# A nanobody on the surface of a bacterial esterase

The surface we are looking at is a patch of helices and loops on a bacterial esterase, where hydrophobic side chains lie among glycines, alanines and charged residues. A nanobody covers it with all three CDR loops.

Here is the esterase: MPHVENDGVKIYYDSYGEGVPIVFLHPFSTNGGIWYFQTFPFAQTNHVIVIDHRGHGRSDKPATGYSIMEHADDVVAVLDALKVDRAVFVGNSIGGMIAMQLNLDHPQRVIGNLILSSGTGLGEGMPPEAGAAFQNDYIGAFGGLLEGAVSARSKRERPEILAVMKAHFSVPSNFPKHVFDAATADPNGVFAWNIKDRLSSIQAPTLVVAGEEDLATTVANNQLLADNIPGAELRVIKDVGHFYQLERPSEFNELLRGFVARVAREASLVS

And here is the starting nanobody: QVQLQESGGGLVQPGGSLRLSCAASGTKLVFRATGWYRQAPGKERELVASINFFLRTEYAESVEGRFTISRDNVKNTLYLQMNSLKPEDTAMYYCRDFNTDSWGQGTQVTVSS

The predicted pose of the binder on its target:
């Protein structure tokens, strides 16, 4: 099983195909499997890299160390092991945060960014009442979170999405409670990480995509990114929630294919 | 089956206040994303306020600072406190459970001018 070790933490990745590298970074509490509808189609024309974040899926699950910066360092370790110099980053939610942090720490490794349903400075941690709900029924609380994150249209037209997501992601082997507790309490983790004042330093071409019905990372959260990242565009997708890549995979793939083609051309003109 | 029942609408003078309630049955609101929508005559239904599972709230620009969404998990009830009401706030108000895409029947708010 392909792993790279970073500071004693084994990070699982999948690598497929050849061509312009694309790194897919999954949302909080999921794993690389959320990119199911992207992996095979894009591996036909690109070098596809799918990473399970620390604490998730087939990666190690240390007791601490869940800052966005540590997640970004893991991605660099994977790129170095694969001898990939630069890549297009596609990040959903926390995956978008990881991509943005990587742009700050290693701008030379970035061809472009597609930031899907993300944000910065989302909160100061887990609110006490919400934390209590998770303590009483972790699996049920996660099921509710996932259910609320999918659009009304997707629930109606594709009800199987929720069943698959709960079966694959709402299990301790994928994302144990100790990781949830450590990650949500980290002062530089998924809630508290805030680079609002540094967004202007992101120079790589960036496309920000938001679901109209996303209550986890709202249109306003994504608008802030697009307003502050130089040259960034915002696309708001009607009838879509937090998981555009699953909810409307054909539309998402068309958008991504166009973006990858554009930023690859721009990189060739510069280099 | 999730059932939502709104109450607390009525006729009020400009500058007045109302508190809308949405009692839920068939589910516990503690694990849900929920919100309030409104629909004025001849207009599309619009989101007014929402509260997600993490208790994060969002408001329409037109009501921010005047309206407050809250939830009482013991009473299993969603609230909308509406202050400094304006004639433009006149609409049918609906609560929504995003998890099951369930809607209440609505409660009328009329701000006379």
């Amino acid at each position: 099983m392909p792993h790279v070790e970073n500071d004693g933490v084994k990070i699982y990745y999948d690598s497929y195909g050849e061509g312009v590298p694309i790194v897919f970074l999954h949302p909080f509490s999921t794993n690389g499997g959320i990119w199911y509808f992207q992996t095979f189609p894009f591996a036909q024309t690109n070098h596809v890299i799918v990473i399970d974040h620390r604490g998730h899926g087939r990666s190690d699950k240390p007791a601490t160390g869940y800052s966005i910066m540590e997640h970004a360092d893991d991605v660099v370790a994977v790129l170095d092991a694969l001898k990939v110099d630069r890549a297009v980053f596609v990040g959903n939610s926390i995956g978008g945060m990881i991509a943005m942090q990587l742009n700050l720490d290693h701008p030379q490794r970035v061809i472009g960014n597609l930031i899907l349903s993300s944000g910065t400075g989302l909160g100061e941690g887990m609110p006490p009442e919400a934390g209590a709900a998770f303590q009483n029924d972790y699996i049920g609380a996660f099921g509710g979170l996932l259910e609320g994150a999918v659009s009304a249209r997707s629930k109606r037209e594709r009800p199987e999405i929720l069943a698959v997501m709960k079966a694959h992601f709402s299990v301790p082997s994928n994302f144990p409670k100790h990781v949830f507790d450590a990650a949500t309490a980290d002062p530089n983790g998924v809630f508290a990480w805030n680079i609002k004042d540094r967004l202007s330093s992101i120079q790589a071409p960036t496309l920000v995509v938001a679901g109209e019905e996303d209550l986890a990372t709202t249109v306003a959260n994504n608008q802030l990114l697009a307003d502050n990242i130089p040259g960034a565009e915002l696309r708001v997708i009607k009838d879509v929630g937090h998981f555009y890549q699953l909810e409307r995979p054909s539309e998402f793939n068309e958008l991504l294919r166009g973006f990858v083609a554009r930023v690859a051309r721009e990189a060739s003109l510069v280099s | 089956q999730v059932q939502l029942q709104e109450s607390g609408g009525g006729l009020v003078q400009p500058g007045g206040s109302l508190r809308l309630s949405c009692a839920a049955s068939g589910t516990k609101l503690v694990f849900r994303a929920t919100g309030w929508y409104r629909q004025a005559p001849g207009k599309e239904r619009e989101l007014v306020a929402s509260i997600n599972f993490f208790l994060r709230t969002e408001y329409a620009e037109s009501v921010e600072g005047r309206f407050t969404i809250s939830r009482d998990n013991v009473k299993n009830t969603l609230y909308l406190q509406m202050n400094s009401l304006k004639p433009e706030d006149t609409a049918m108000y609906y609560c929504r459970d995003f998890n099951t895409d369930s809607w209440g029947q609505g409660t009328q708010v009329t701000v006379s001018s």

Numbering runs sequentially along each chain, rather than by an antibody scheme. Every structure and every change in binding comes from computation, and none is measured. We compare each variant with the baseline, the best design so far.

## The hydrophobic patch and the ends of CDR3

We begin with F54L, for which the model predicts impaired binding. In CDR2, F54 rests against the target's M126, L145 and F191. Leucine is also hydrophobic, but it is smaller and may not span that patch. The variant cannot be placed reliably, so this remains an inference.

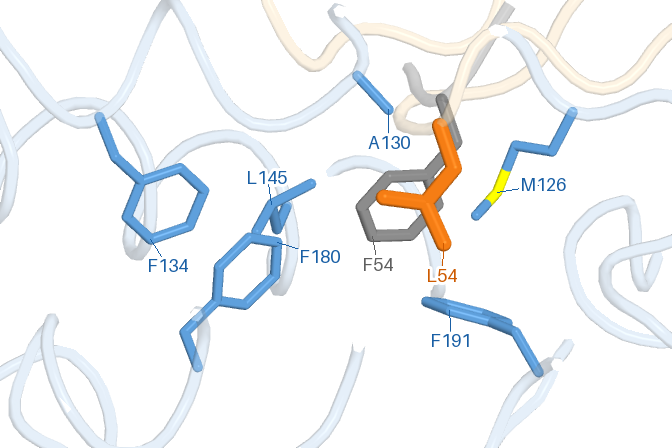
F54L, with the old side chain gray, the new one orange and target residues, including M126, L145 and F191, blue. Here and below, any dashes link polar atoms that lie close in one sampled model; the discussion ignores those that don't recur across predictions.

With R96L, predicted affinity is compromised. This CDR3 arginine only grazes the target's A152 and E213, and the variant's position is uncertain. Such light contact explains little, although a positive charge near a glutamate could matter.

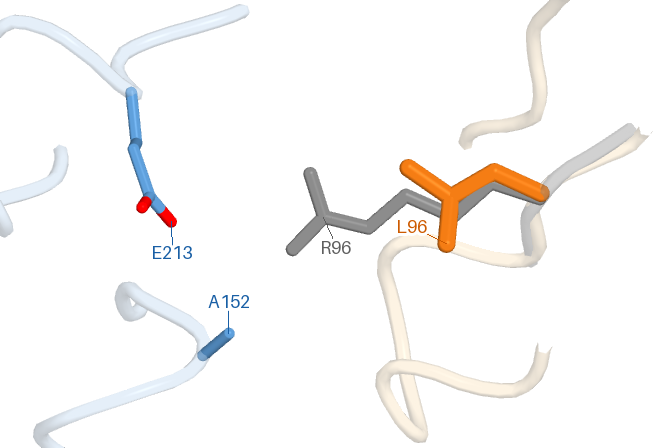
R96L, laid onto the baseline's pose, beside target A152 and E213.

The computed effect of F53Y+D101S is strongly unfavorable. In the baseline, CDR2's F53 lies against target F134 and L145, and CDR3's D101 against target A152. We get no dependable structure for the variant. Burying a hydroxyl or removing a charge could each be costly.

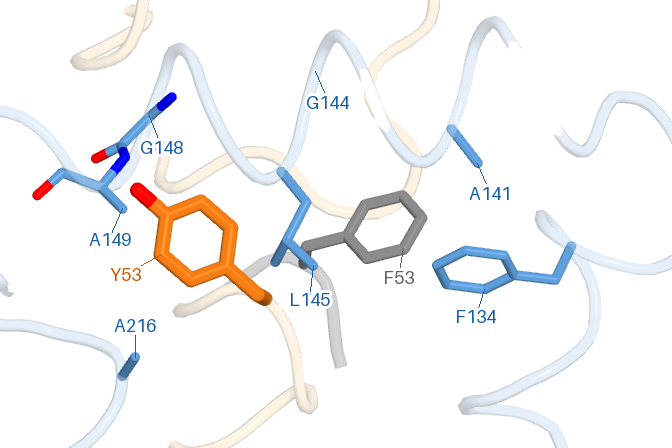
F53Y among target F134, A141 and L145.

## CDR1 and CDR2

For F31H+S50T, the model predicts improved binding. In CDR1, histidine keeps the phenylalanine's contacts with target A133 and A141 and adds G140. In CDR2, threonine just brushes target L215, as serine does, while the binder's R56 gains contact with target M126. A more polar ring may suit this spot, but we cannot credit either mutation alone. Both enter the baseline.

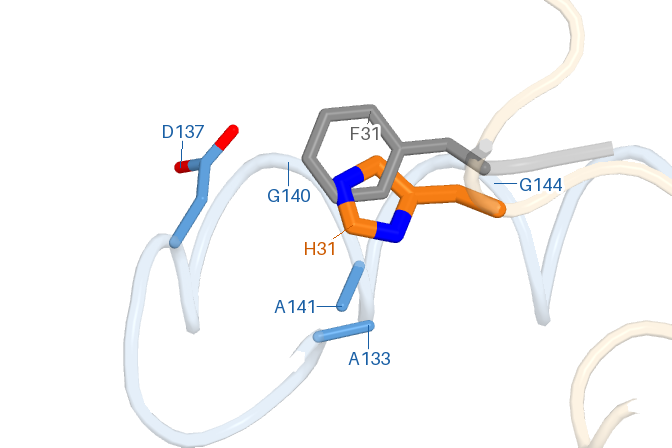
F31H beside target A133, G140 and A141.

Predicted affinity for L55N+E58H is severely compromised. In CDR2, L55 touches the target's P127, E129 and A130, while E58 hydrogen-bonds to target T218. The model cannot settle on a placement for the variant, so lost packing and a lost hydrogen bond are only candidate explanations.

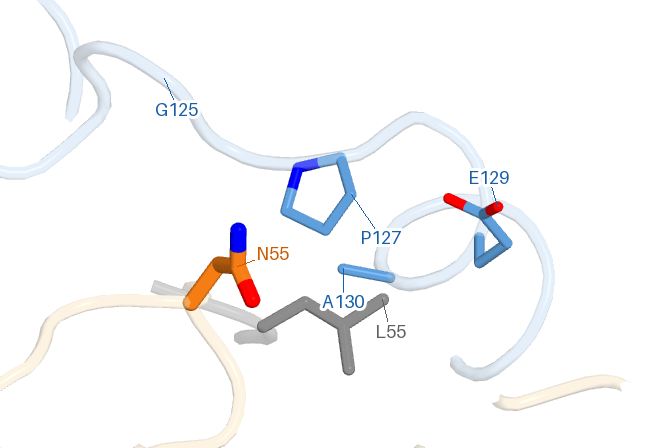
L55N near target P127, E129 and A130.

F53M+R96L has a strongly unfavorable computed effect. In this baseline, F53 reaches target L145, G148, L215 and A216, whereas methionine keeps only L145. The binder's position 96 loses its faint contact with target A152. Since R96L alone sets the starting design back, both mutations may contribute.

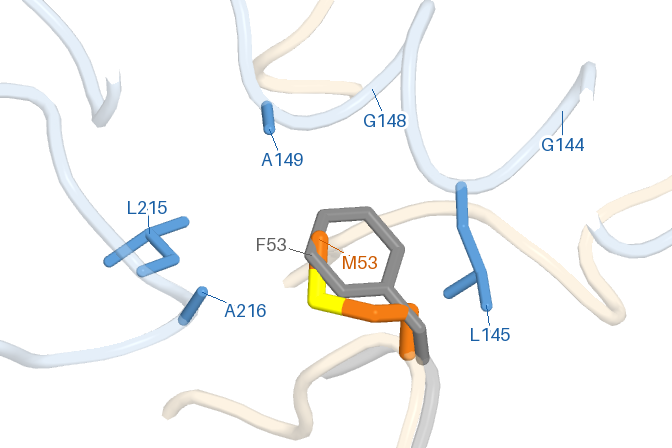
F53M with target L145, G148, L215 and A216.

## Around the target's L215

For F98W, in CDR3, the model returns improved binding. Like phenylalanine, tryptophan leans on target L215 and hydrogen-bonds through its backbone to target K155. The gains appear elsewhere: the binder's T50 settles against target L215, its R96 forms a salt bridge with target E213, and its N99 meets target G148. Perhaps the larger ring adjusts how the loops sit. We carry W98 forward.

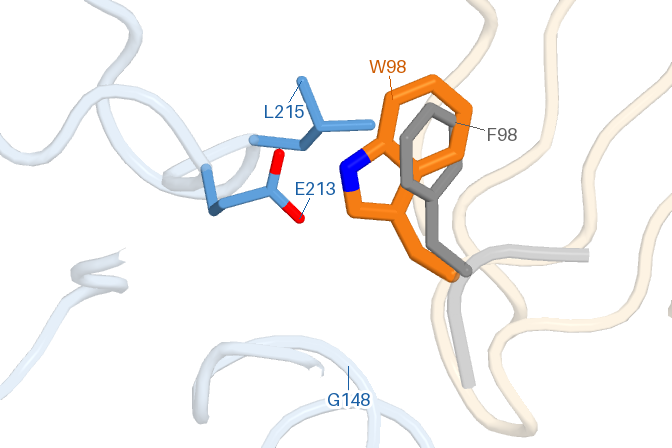
F98W beside target G148, E213 and L215.

With F53L, expected affinity is compromised. Leucine trades the ring's contacts with target L145, G148, L215 and A216 for F134 and A141. The binder's L55 picks up target E129, but its E58 loses the bond to target T218 and its N99 leaves target G148. Hydrophobicity alone seems insufficient here.

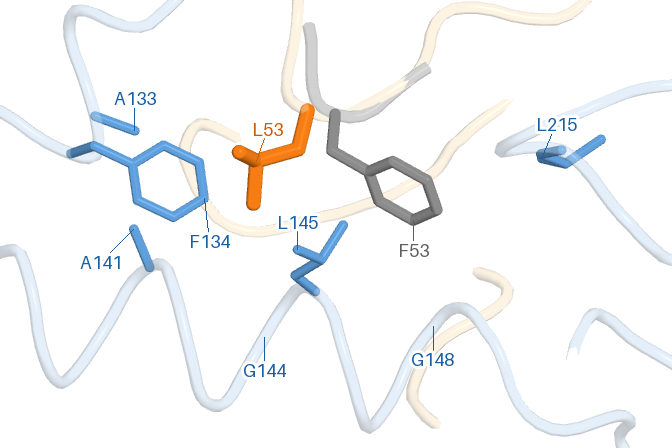
F53L among target F134, A141, L145 and L215.

The modelled effect of F53L+R56I is unfavorable. This time L53 touches only target L145. In CDR2, R56 hydrogen-bonds to target N221 and the backbone of L122 and A216, and lies along L122, G125 and M126. Isoleucine's side chain cannot make such bonds and retains just M126. Because F53L already loses on its own, the cost of R56I is unclear.

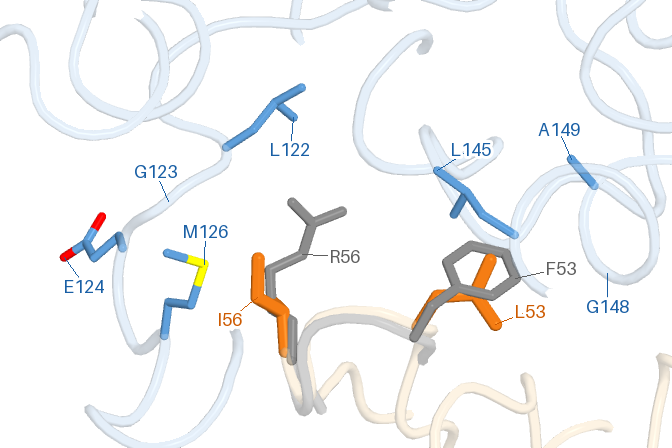
F53L+R56I with target L122, M126 and L145.

## Side chains along CDR2 and CDR3

For F54L+L55K, the model predicts greatly impaired binding. The baseline's F54 nestles among target M126, F134, L145 and F191, with its L55 against target P127 and A130. No trustworthy arrangement emerges for the variant. A charge beside nonpolar residues may compound the penalty we saw for F54L.

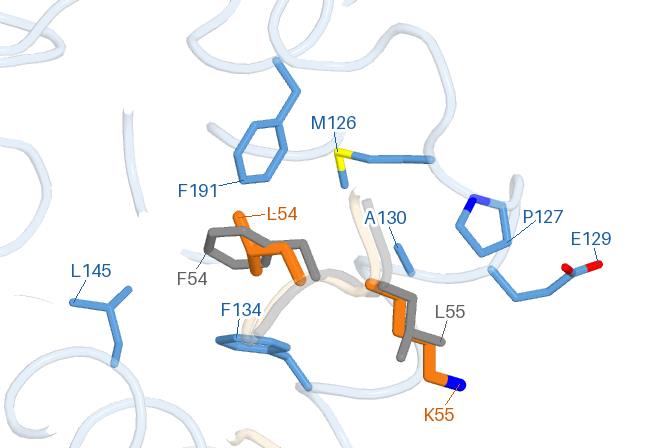
F54L+L55K near target M126, P127, A130 and F191.

Computed affinity for N99D+D101L is severely compromised. In CDR3, N99 hydrogen-bonds to the backbone of target G144 and touches E147 and G148, while the binder's D101 meets target A152. Aspartate at 99 would remove a hydrogen-bond donor and put negative charge near a glutamate. With paired mutations and no reliable structure, that remains a hypothesis.

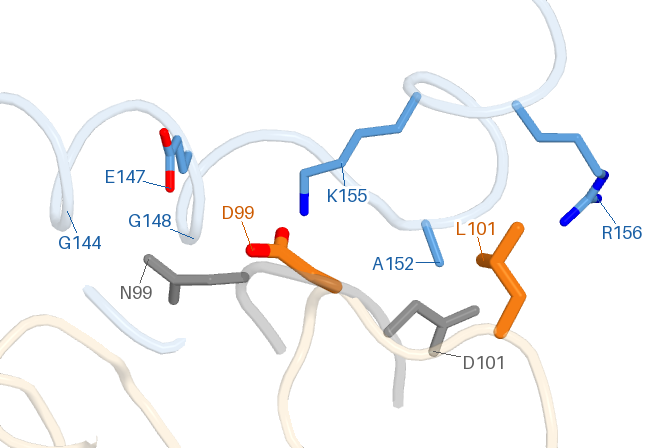
N99D+D101L, laid onto the baseline's pose, with target G144, E147 and A152.

## Facing the target's G148

R32S+A33N, in CDR1, has a favorable predicted effect. Neither arginine nor serine at 32 makes lasting contact with the esterase. Asparagine at 33 keeps alanine's contact with target L215 and adds a hydrogen bond to the backbone of target G148, which has no side chain to obstruct it.

Meanwhile, the binder's F53 shifts from target G148 and A216 toward F134 and A141, and its N99 also lets go of target G148. The new bond is a plausible cause, though it is not tested separately. Both mutations join the baseline.

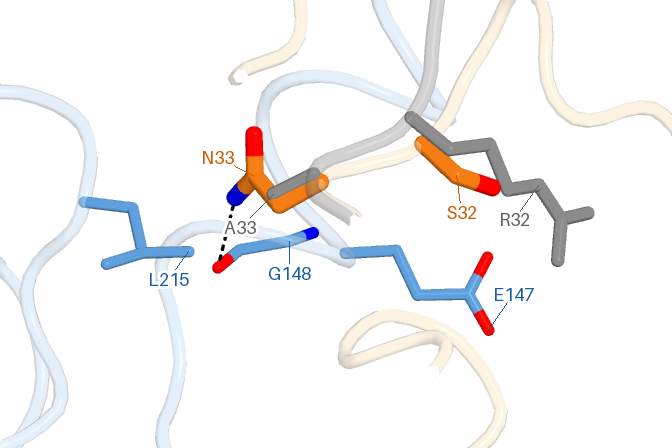
R32S+A33N beside target E147, G148 and L215.

For N33F+F53W, the model reports greatly impaired binding. F33 spreads over target L145, G148, L215 and A216 but gives up the backbone hydrogen bond. W53 bonds to the backbone of target A141 and loses target F134. The salt bridge from the binder's R96 disappears, as does its F54's contact with target L145. Two enlarged side chains may be crowding the same space.

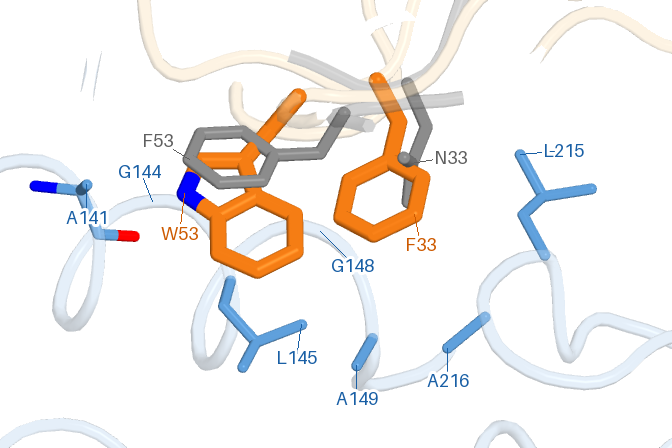
N33F+F53W among target A141, L145, G148 and L215.

## Near the target's glutamates

With L55M+R96H, predicted affinity is compromised. Methionine keeps target P127 and E129 but loses A130. Histidine gives up arginine's salt bridge to target E213, and the binder's W98 loses its hydrogen bond to that glutamate too. Lost charge pairing would fit the R96L result, although methionine may share the blame.

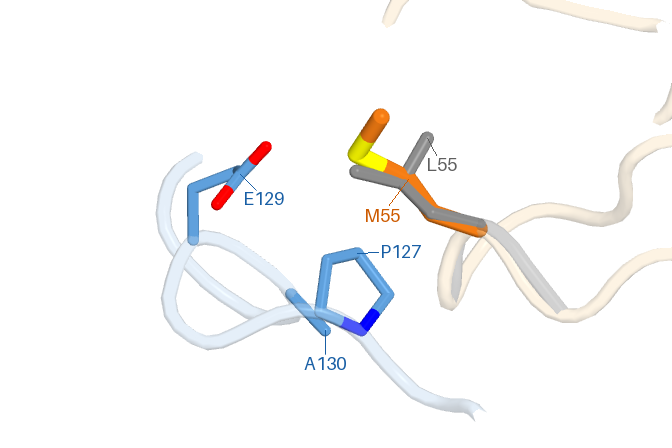
L55M beside target P127, E129 and A130.

The computed effect of N99S is unfavorable. Serine preserves the binder's backbone hydrogen bond to target K155, but loses the bond to target G144 and the contact with E147. It is probably too short to reach them.

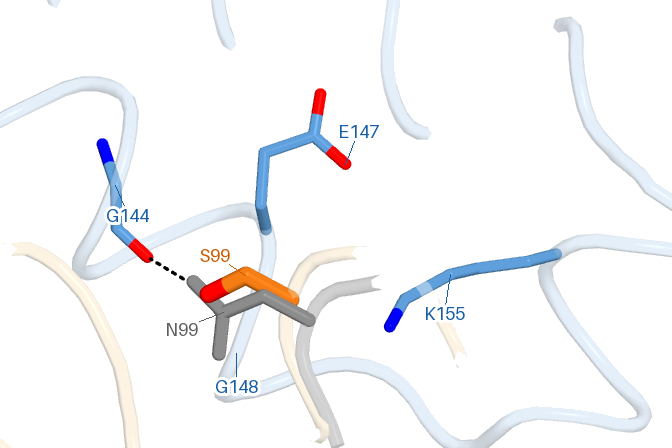
N99S with target G144, E147 and K155.

## The whole interface

The best design is F31H+R32S+A33N+S50T+F98W, and its predicted binding is far better than that of the starting nanobody.

Its sequence is: QVQLQESGGGLVQPGGSLRLSCAASGTKLVHSNTGWYRQAPGKERELVATINFFLRTEYAESVEGRFTISRDNVKNTLYLQMNSLKPEDTAMYYCRDWNTDSWGQGTQVTVSS

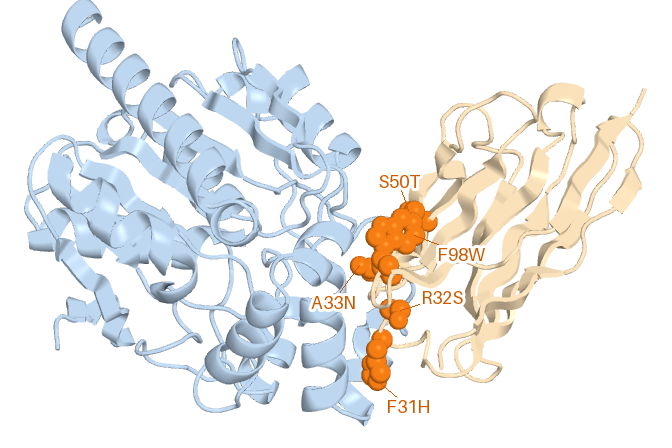
The final complex, with the target pale blue, the binder pale orange and side chains that differ from the start as orange spheres.

So what does this esterase want from a binder? The predictions favor phenylalanines at binder positions 53 and 54, against the hydrophobic patch around target F134 and L145. They favor tryptophan at 98, against target L215, arginine at 96, opposite target E213, and asparagine at 99, reaching the target's helical backbone.

On evidence from paired mutations only, they also favor H31, S32, N33 and T50 in the binder, along with keeping L55 for packing, R56 and E58 for hydrogen bonds, and D101, which ends up in a salt bridge with target R156.

The predictions argue against shrinking either central phenylalanine to leucine, enlarging 33 and 53 together, removing the positive charge at 96, or shortening the side chain at 99.